Shaping a minibinder for ribonuclease P protein

A phenylalanine on a helix stands out in this site, a greasy ring on a surface crowded with arginine and lysine. The target is the ribonuclease P protein component from a Planctomycetales bacterium, and the binder is an 89-residue miniprotein. All structures and effects described here come from computation, not from experiment.

Target sequence: MVEESVLPADDESLPKTHRLRSRAEFQRVFKAKTSAADPTLIVYGLPNNLGHSRLGLVVSRKVGKAVVRNRWKRLLREAFRRQRAEIPPGIDYVVLPRAGVKPLWSNVAKSLQQLTRRVARKTRSPR

Starting binder: QENEEEYIPIEVFVKEDDAYLPAKIRKNEDGSVSIRVEYDGKTFVFEIGEEGDMEVDLPEDSDEDLEAFMRIMGGVLAAAEAYLEEEDQ

A model of the two together, with the target as the first chain:
């Protein structure tokens, strides 16, 4: 039984088992062309056969200088990790922050939850 | 000081176009890999970290650049993986 739905190692970073890292993984998600967007993020998704969801990140240099881009990566990974119970499981997600938006926790957290739910619905009832 | 002499020319395969694109690749001192790809008359720059995370330079923030990125990204990641495997030999 998993207390709080958490593995024993609860740390500050998203574990590697929850990240997309290979060309094939990213490419499969993009080929599915299932996405949702708002002014803050674009989210793509593809069902996987794992017991959990995974996150891939693509950050444009237009979102800011290196320190801002690193903040986006850290913020998105943390939002994914902390909101695991609200993010639909069993899906590989690729997330892109949009240019012209500041990396604020409250905006990112809400956008990520809403967009992953929209993508998940599309994968279960494709149109 | 960093110029074309530090980059190695490569080709990036775009499956959707069944075509190879001219590109160049370099391993940076921090372990990341830089790839510059010529596509659709534009230069796309990819920085791929040791953990697989990616930064891109989209010439314009347009739907066309996002589409181009999606079409070439698979080949870029494959080239980066192949380059890093050679370093490990």
């Amino acid at each position: 039984m998993v207390e709080e739905s958490v593995l024993p190692a609860d740390d500050e970073s998203l574990p590697k088992t929850h990240r997309l890292r290979s060309r094939a993984e990213f490419q499969r998600v993009f080929k599915a062309k299932t996405s949702a967007a708002d002014p803050t993020l674009i989210v793509y998704g593809l069902p996987n056969n794992l017991g959990h969801s995974r996150l891939g990140l693509v950050v444009s240099r237009k979102v800011g200088k290196a320190v801002v881009r690193n903040r986006w990566k850290r913020l998105l990974r943390e939002a994914f990790r902390r909101q695991r119970a609200e993010i639909p499981p069993g899906i590989d997600y690729v997330v892109l922050p949009r240019a012209g938006v500041k990396p604020l926790w409250s905006n990112v957290a809400k956008s990520l939850q809403q967009l992953t739910r929209r993508v998940a619905r599309k994968t279960r009832s494709p149109r | 000081q960093e110029n074309e002499e530090e980059y190695i020319p490569i080709e990036v395969f775009v499956k959707e176009d069944d075509a190879y694109l001219p590109a160049k690749i370099r391993k940076n001192e921090d372990g990341s890999v830089s790839i510059r790809v010529e596509y659709d008359g534009k230069t796309f720059v990819f920085e791929i970290g040791e953990e697989g995370d990616m930064e891109v330079d989209l010439p314009e923030d347009s739907d066309e650049d996002l589409e181009a990125f999606m079409r070439i990204m698979g080949g870029v990641l494959a080239a980066a993986e192949a380059y890093l495997e050679e370093e490990d030999q």

In the starting model, an edge strand of the binder pairs with the target backbone at V59 and R61, while the binder's helix lies across target R23, F26 and F30. Each mutant is compared with the parent sequence, meaning the best design so far. Substitutions and unlabelled residues belong to the binder; target residues are identified as such.

1. Does V56N gain or lose affinity for the target? Prediction: it loses affinity. V56, on the edge strand, rests against target V58 and S60 and makes backbone hydrogen bonds with target V59 and R61. The asparagine mutant cannot be placed reliably. A polar amide probably suits this greasy contact poorly, and it favors strands less than valine does.

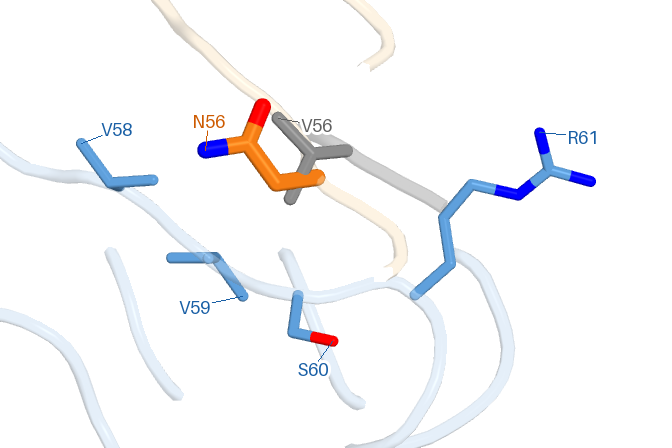
V56N near target V58, V59, S60 and R61, with the old side chain gray, the new one orange and target residues blue. Only one of the repeated predictions is pictured each time, with dashes for its possible hydrogen bonds; the text follows the consensus of the predictions, so the two can differ.

2. Does binding get worse or better with V56W? Prediction: worse, most likely. The valine's strand contacts again give way to an uncertain complex. Tryptophan is hydrophobic but much larger, so the two mutants together suggest that this position needs a compact nonpolar side chain.

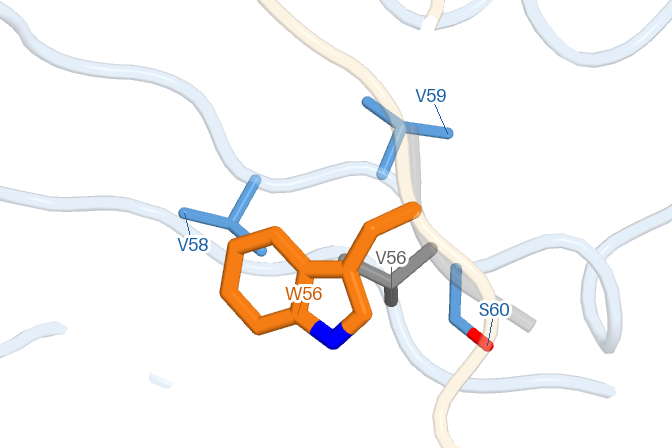
V56W beside target V58, V59 and S60.

3. Would dropping E55A from the panel mean missing a better binder? Prediction: no, binding declines. E55, also on the edge strand, lies against target R69 and K73 and forms salt bridges with them. Alanine has neither the reach nor the charge to do so, which may be why no dependable binding arrangement emerges.

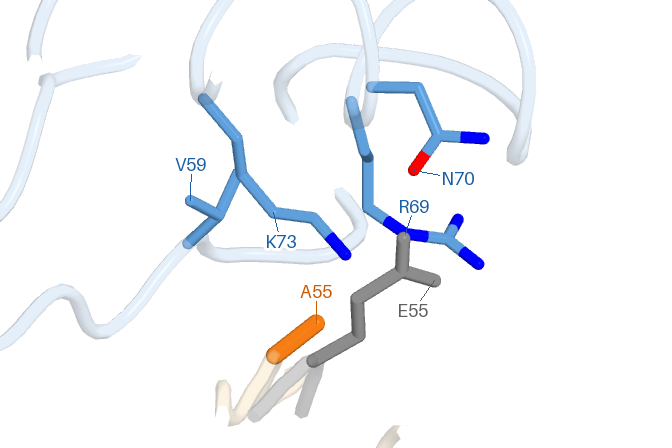
E55A with target V59, R69, N70 and K73.

4. What verdict does E47L earn? Prediction: neutral; binding is flat. E47, on the neighboring strand, forms a salt bridge with target R61, whereas leucine only grazes that arginine. The ion pair seems dispensable here, and the parent sequence stays.

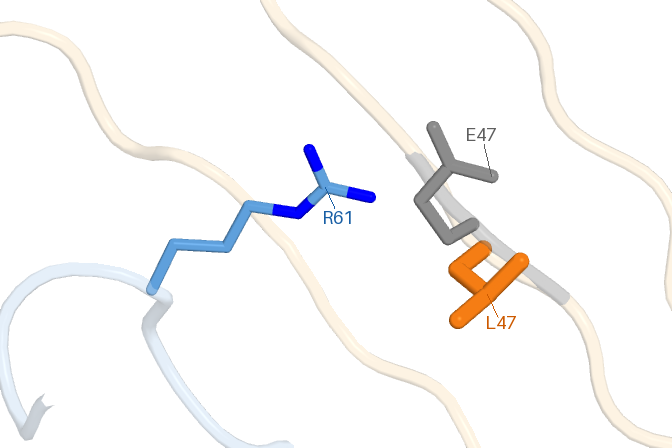
E47L next to target R61.

5. True or false: G74E strengthens binding. Prediction: false; binding is essentially unchanged. G74, in the helix, hardly reaches target R23 and Q27. Glutamate settles against target Q27, with a backbone hydrogen bond to it. E16 gains a salt bridge with target K33 and L77 meets target Q27, but M73 leaves target F26 and A78 leaves target R23. Gains and losses appear to cancel, and glycine stays.

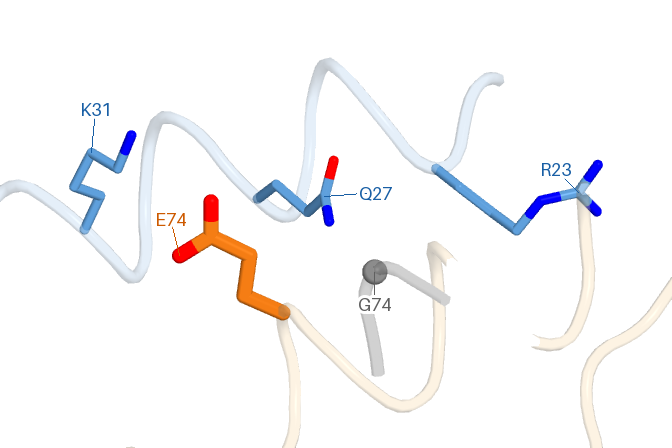
G74E among target R23, Q27 and K31.

6. Would V45Y+E60W raise or lower binding? Prediction: most likely neither. Strand residue V45 only brushes target R61, while tyrosine lies against it and hydrogen-bonds to it. In the loop, tryptophan gives up the faint contact of E60 with target K62. The P59 backbone bond to target K62 also goes, as do the contacts of F69 with target V58 and A78 with target R23. Neither substitution is kept.

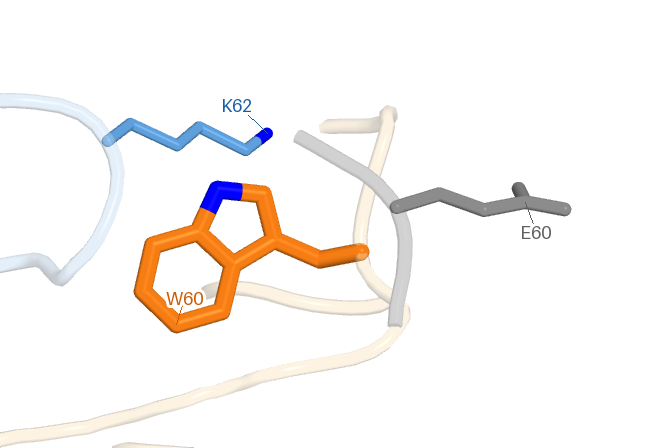
E60W near target K62, with the old binder overlaid on the new pose.

7. Does D61E gain or lose affinity? Prediction: neither; affinity is about the same. Loop residue D61 leans on target K62. The longer glutamate keeps that contact and adds a hydrogen bond to target S60, without evident benefit. Aspartate remains.

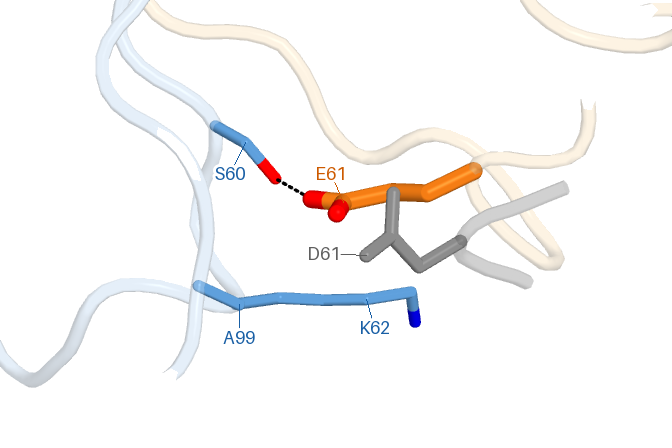
D61E with target S60, K62 and A99.

8. Is binding worse or better with G74Q? Prediction: worse, most likely. Where glycine sits just at the edge of target R23 and Q27, glutamine leaves the complex poorly defined. The similarly sized glutamate is tolerated, so perhaps a negative charge offsets the cost of a long polar side chain on this basic surface.

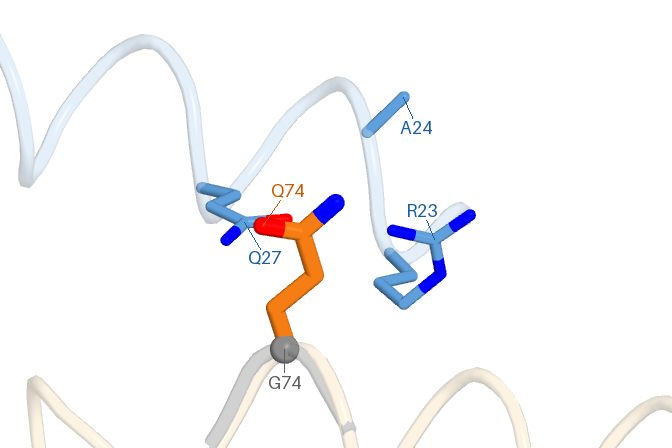
G74Q near target R23, A24 and Q27, with the mutant overlaid on the earlier design's pose.

9. Would leaving out G74V mean missing a better binder? Prediction: yes, it binds far better. Unlike glycine, valine nestles against target Q27, F30 and K31, with a backbone hydrogen bond to target Q27. The binder shifts: D53 bonds to the backbone of target L57 and L77 reaches target Q27, while M73 and A78 part from target F26 and R23, respectively. A short, branched hydrocarbon seems to fill the space beside the target's ring. G74V becomes the parent sequence.

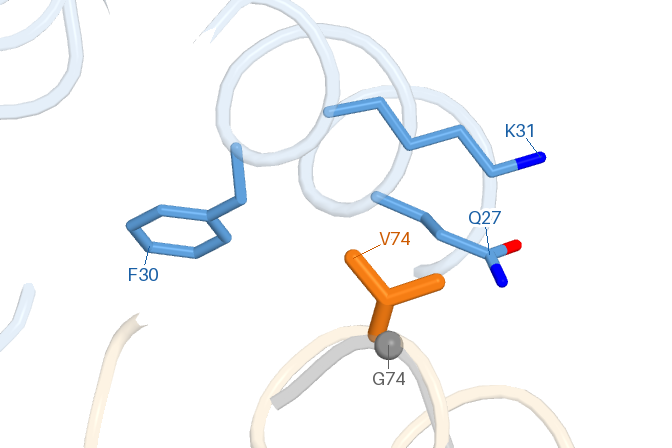
G74V against target Q27, F30 and K31, with the old binder overlaid on the new pose.

10. What is the verdict on V74K+E81K? Prediction: strongly unfavorable; binding falls a long way. The mutant gives up the valine fitted against target Q27, F30 and K31, along with a helix glutamate at the fringe of target R23, and finds no convincing position. Both lysines may be repelled by the basic surface, but their separate effects are unknown.

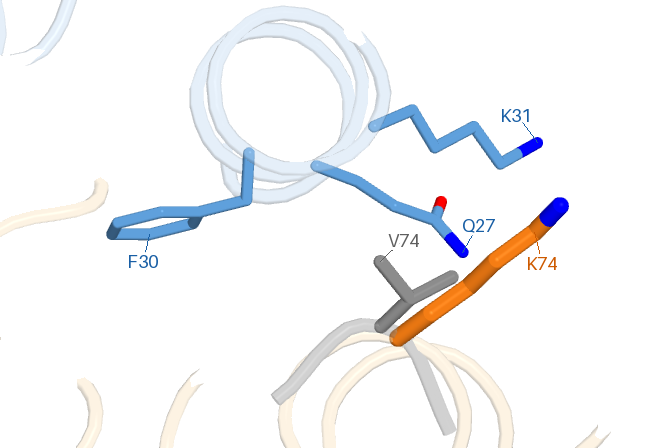
V74K near target Q27, F30 and K31, with the mutant overlaid on the earlier design's pose.

11. True or false: E51Y+E60W strengthens binding. Prediction: false; binding gets far weaker. Loop residue E51 lies against target R21 and pairs its backbone with target S22, while E60 scarcely meets target K62. The mutant has no reliable placement. E60W is tolerated alongside V45Y, which casts suspicion on E51Y, but that involves a different parent sequence and neither substitution is tested alone.

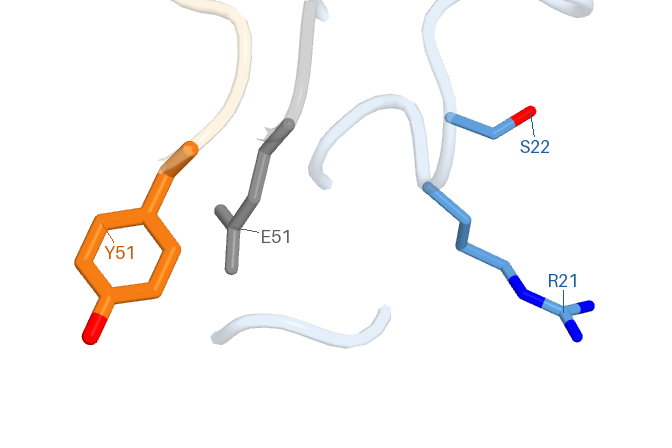
E51Y beside target R21 and S22.

12. Would E50L+E55R raise or lower binding? Prediction: lower it, by a wide margin. Loop residue E50 has only a marginal contact with target R23, whereas E55 forms salt bridges with target R69 and K73. The modelled complex becomes uncertain. Arginine facing those positive charges is a plausible cause, consistent with E55A, although E50L may contribute.

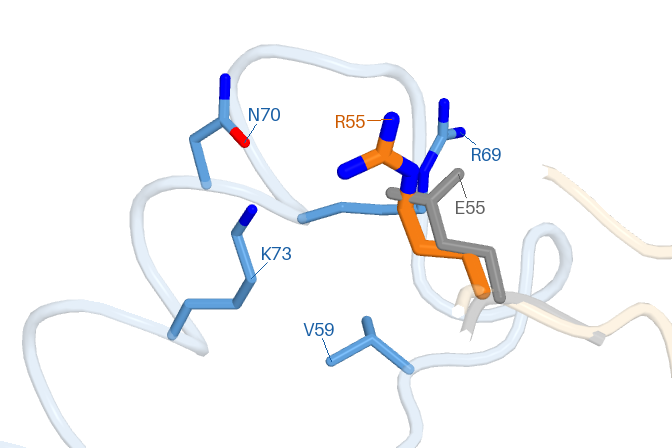
E55R with target V59, R69, N70 and K73.

13. With V74 now in place, does D61E gain or lose affinity? Prediction: it loses affinity. Glutamate keeps the contact with target K62 and adds one with target A99, and D57 takes over from E47 in pairing with target R61. However, D53 loses its hydrogen bond to the target L57 backbone, and V74 its backbone bond to target Q27. A substitution that is neutral in one setting can apparently unsettle another.

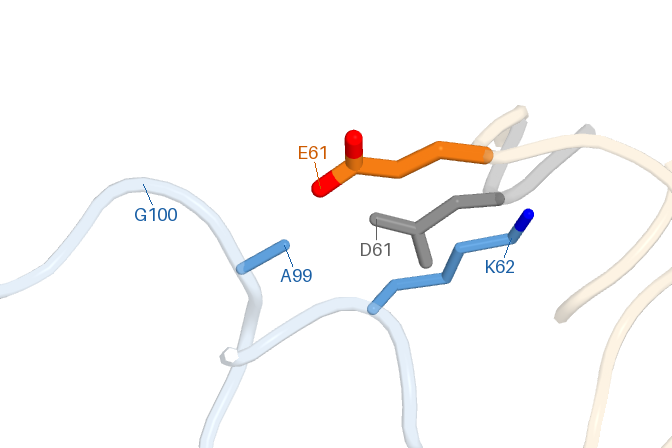
D61E near target K62, A99 and G100, with the old binder overlaid on the new pose.

14. Does binding get worse or better with G49P? Prediction: far better, most likely. Both glycine and proline at this loop position make a backbone hydrogen bond to target R23, so the differences lie elsewhere. G52 now pairs its backbone with target R21, M54 trades target V58 for target R23, and D61 bonds to the target A99 backbone. E55 no longer rests on target K73 but keeps the salt bridge. Proline may stiffen the loop in a shape that fits. The parent sequence is now G49P+G74V.

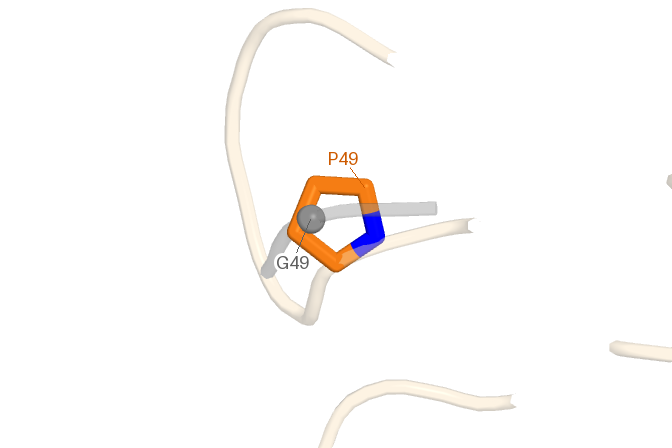
G49P, with no target residue close enough to be drawn.

15. Would dropping E55D mean missing a better binder? Prediction: no, binding declines. Aspartate preserves the salt bridges with target R69 and K73, but no longer lies against target R69 as glutamate does. Taken with E55A, this suggests that charge alone is not enough and that length matters too.

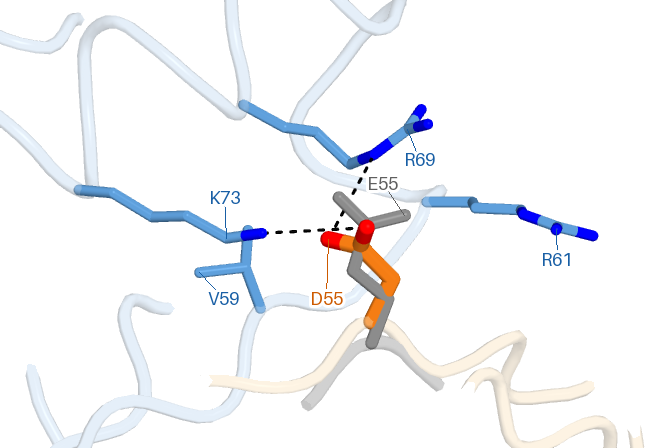
E55D with target V59, R61, R69 and K73.

16. What verdict does F69Y earn? Prediction: strongly unfavorable; binding drops sharply. Helix residue F69 sits against target F30, V58 and L96, whereas tyrosine holds no lasting contact with the target. M54 also leaves target R23, and new contacts of E55 with target K73 and M70 with target F30 do not compensate. The added hydroxyl is probably too polar or too bulky for this hydrophobic patch.

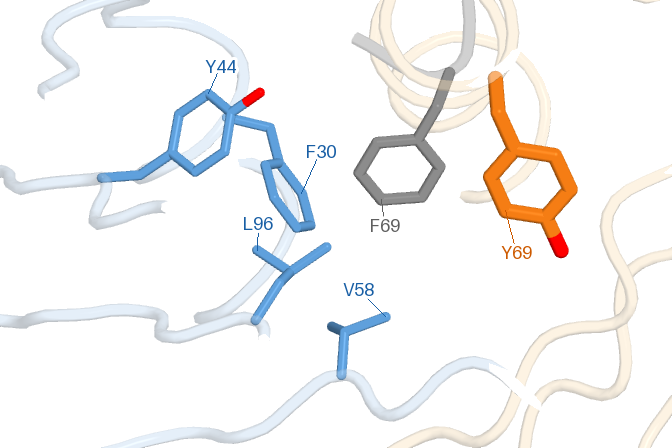
F69Y among target F30, Y44, V58 and L96.

17. True or false: V74F strengthens binding. Prediction: false; binding gets weaker. Phenylalanine touches target Q27 and K31, but loses the valine's contact with target F30 and the backbone hydrogen bond to target Q27. The ring seems too large for the space that valine fills.

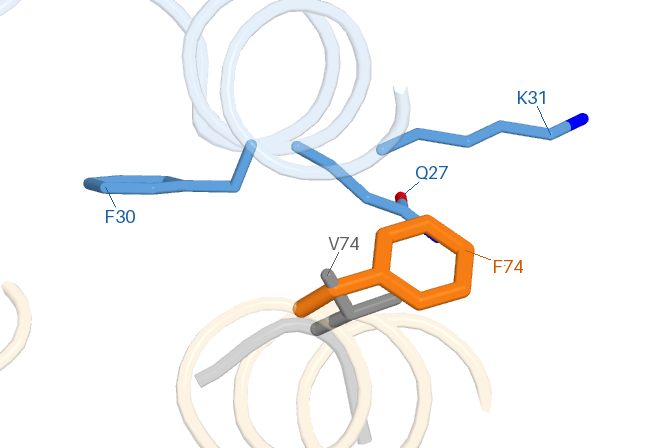
V74F beside target Q27, F30 and K31.

18. Would E16F raise or lower binding? Prediction: neither, most likely. Loop residue E16 forms a salt bridge with target K33, while phenylalanine finds no consistent partner. Elsewhere, M73 gains a contact with target V58. This outlying ion pair appears to add little, and the parent sequence is unchanged.

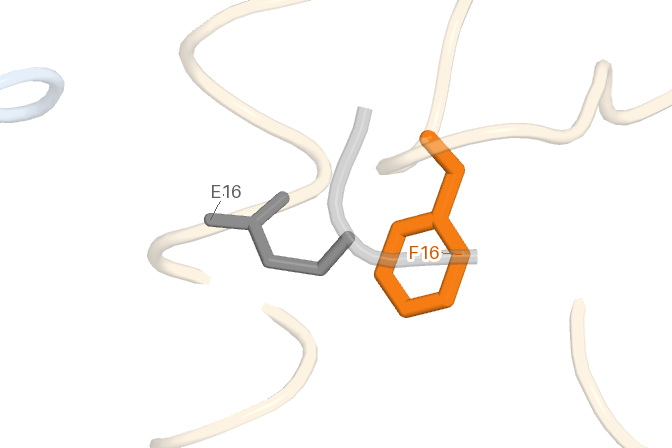
E16F, with the old binder overlaid on the new pose and no target residue close enough to be drawn.

19. Does F69M+M70P gain or lose affinity? Prediction: it gains affinity. In the helix, M69 keeps the contact with target F30 but gives up target V58 and L96. P70 retains the old methionine's contact with target Y44 and adds target F30. M73 reaches target V58 and E16 settles against target K33, while D61 lets go of target A99. The pair may let the helix seat better on the target's rings, though neither substitution can be credited alone. Both are kept.

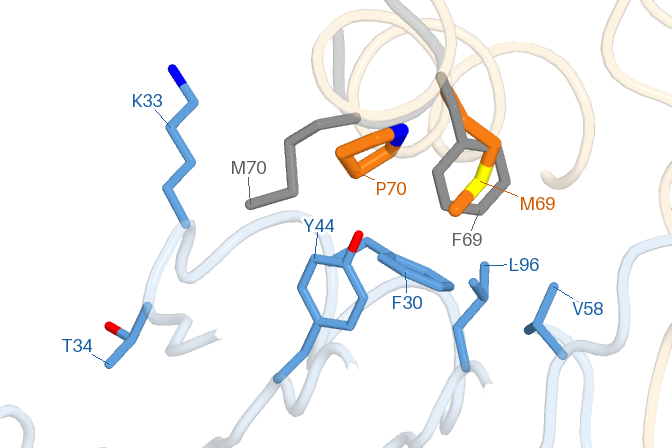
F69M+M70P with target F30, K33, T34, Y44, V58 and L96.

The best design overall is G49P+F69M+M70P+G74V. It is predicted to bind far better than the starting binder, with a confidently modelled interface.

Final binder: QENEEEYIPIEVFVKEDDAYLPAKIRKNEDGSVSIRVEYDGKTFVFEIPEEGDMEVDLPEDSDEDLEAMPRIMVGVLAAAEAYLEEEDQ

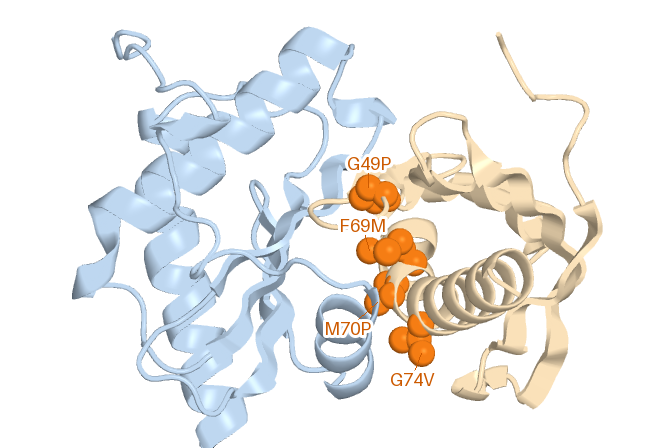
The whole final complex, with the target pale blue, the binder pale orange and the side chains that differ from the start as orange spheres.

For this target, the predictions favor a paired edge strand beside a nonpolar helix face, with acidic residues around them. On the strand, M54 and V56 make backbone bonds along target L57, V59 and R61. Position 56 does best with compact valine, and position 55 with glutamate, which has both the charge and the reach for target R69 and K73. Proline is favored at 49, in the loop approaching target R21 and R23.

On the helix, M69, P70, M73 and V74 gather around target F30, and L77 covers target R23, F26 and Q27. Valine is the best residue tried at 74, and methionine at 69 with proline at 70 is favored as a pair. The salt bridges from E16 and E47 appear optional.

The predictions argue against asparagine or tryptophan at 56, a shorter or uncharged residue at 55, tyrosine at 69, glutamine or phenylalanine at 74, and glutamate at 61 once V74 is present. Combinations that replace acidic residues with lysine or arginine facing this basic surface also fare badly, as does E51Y+E60W.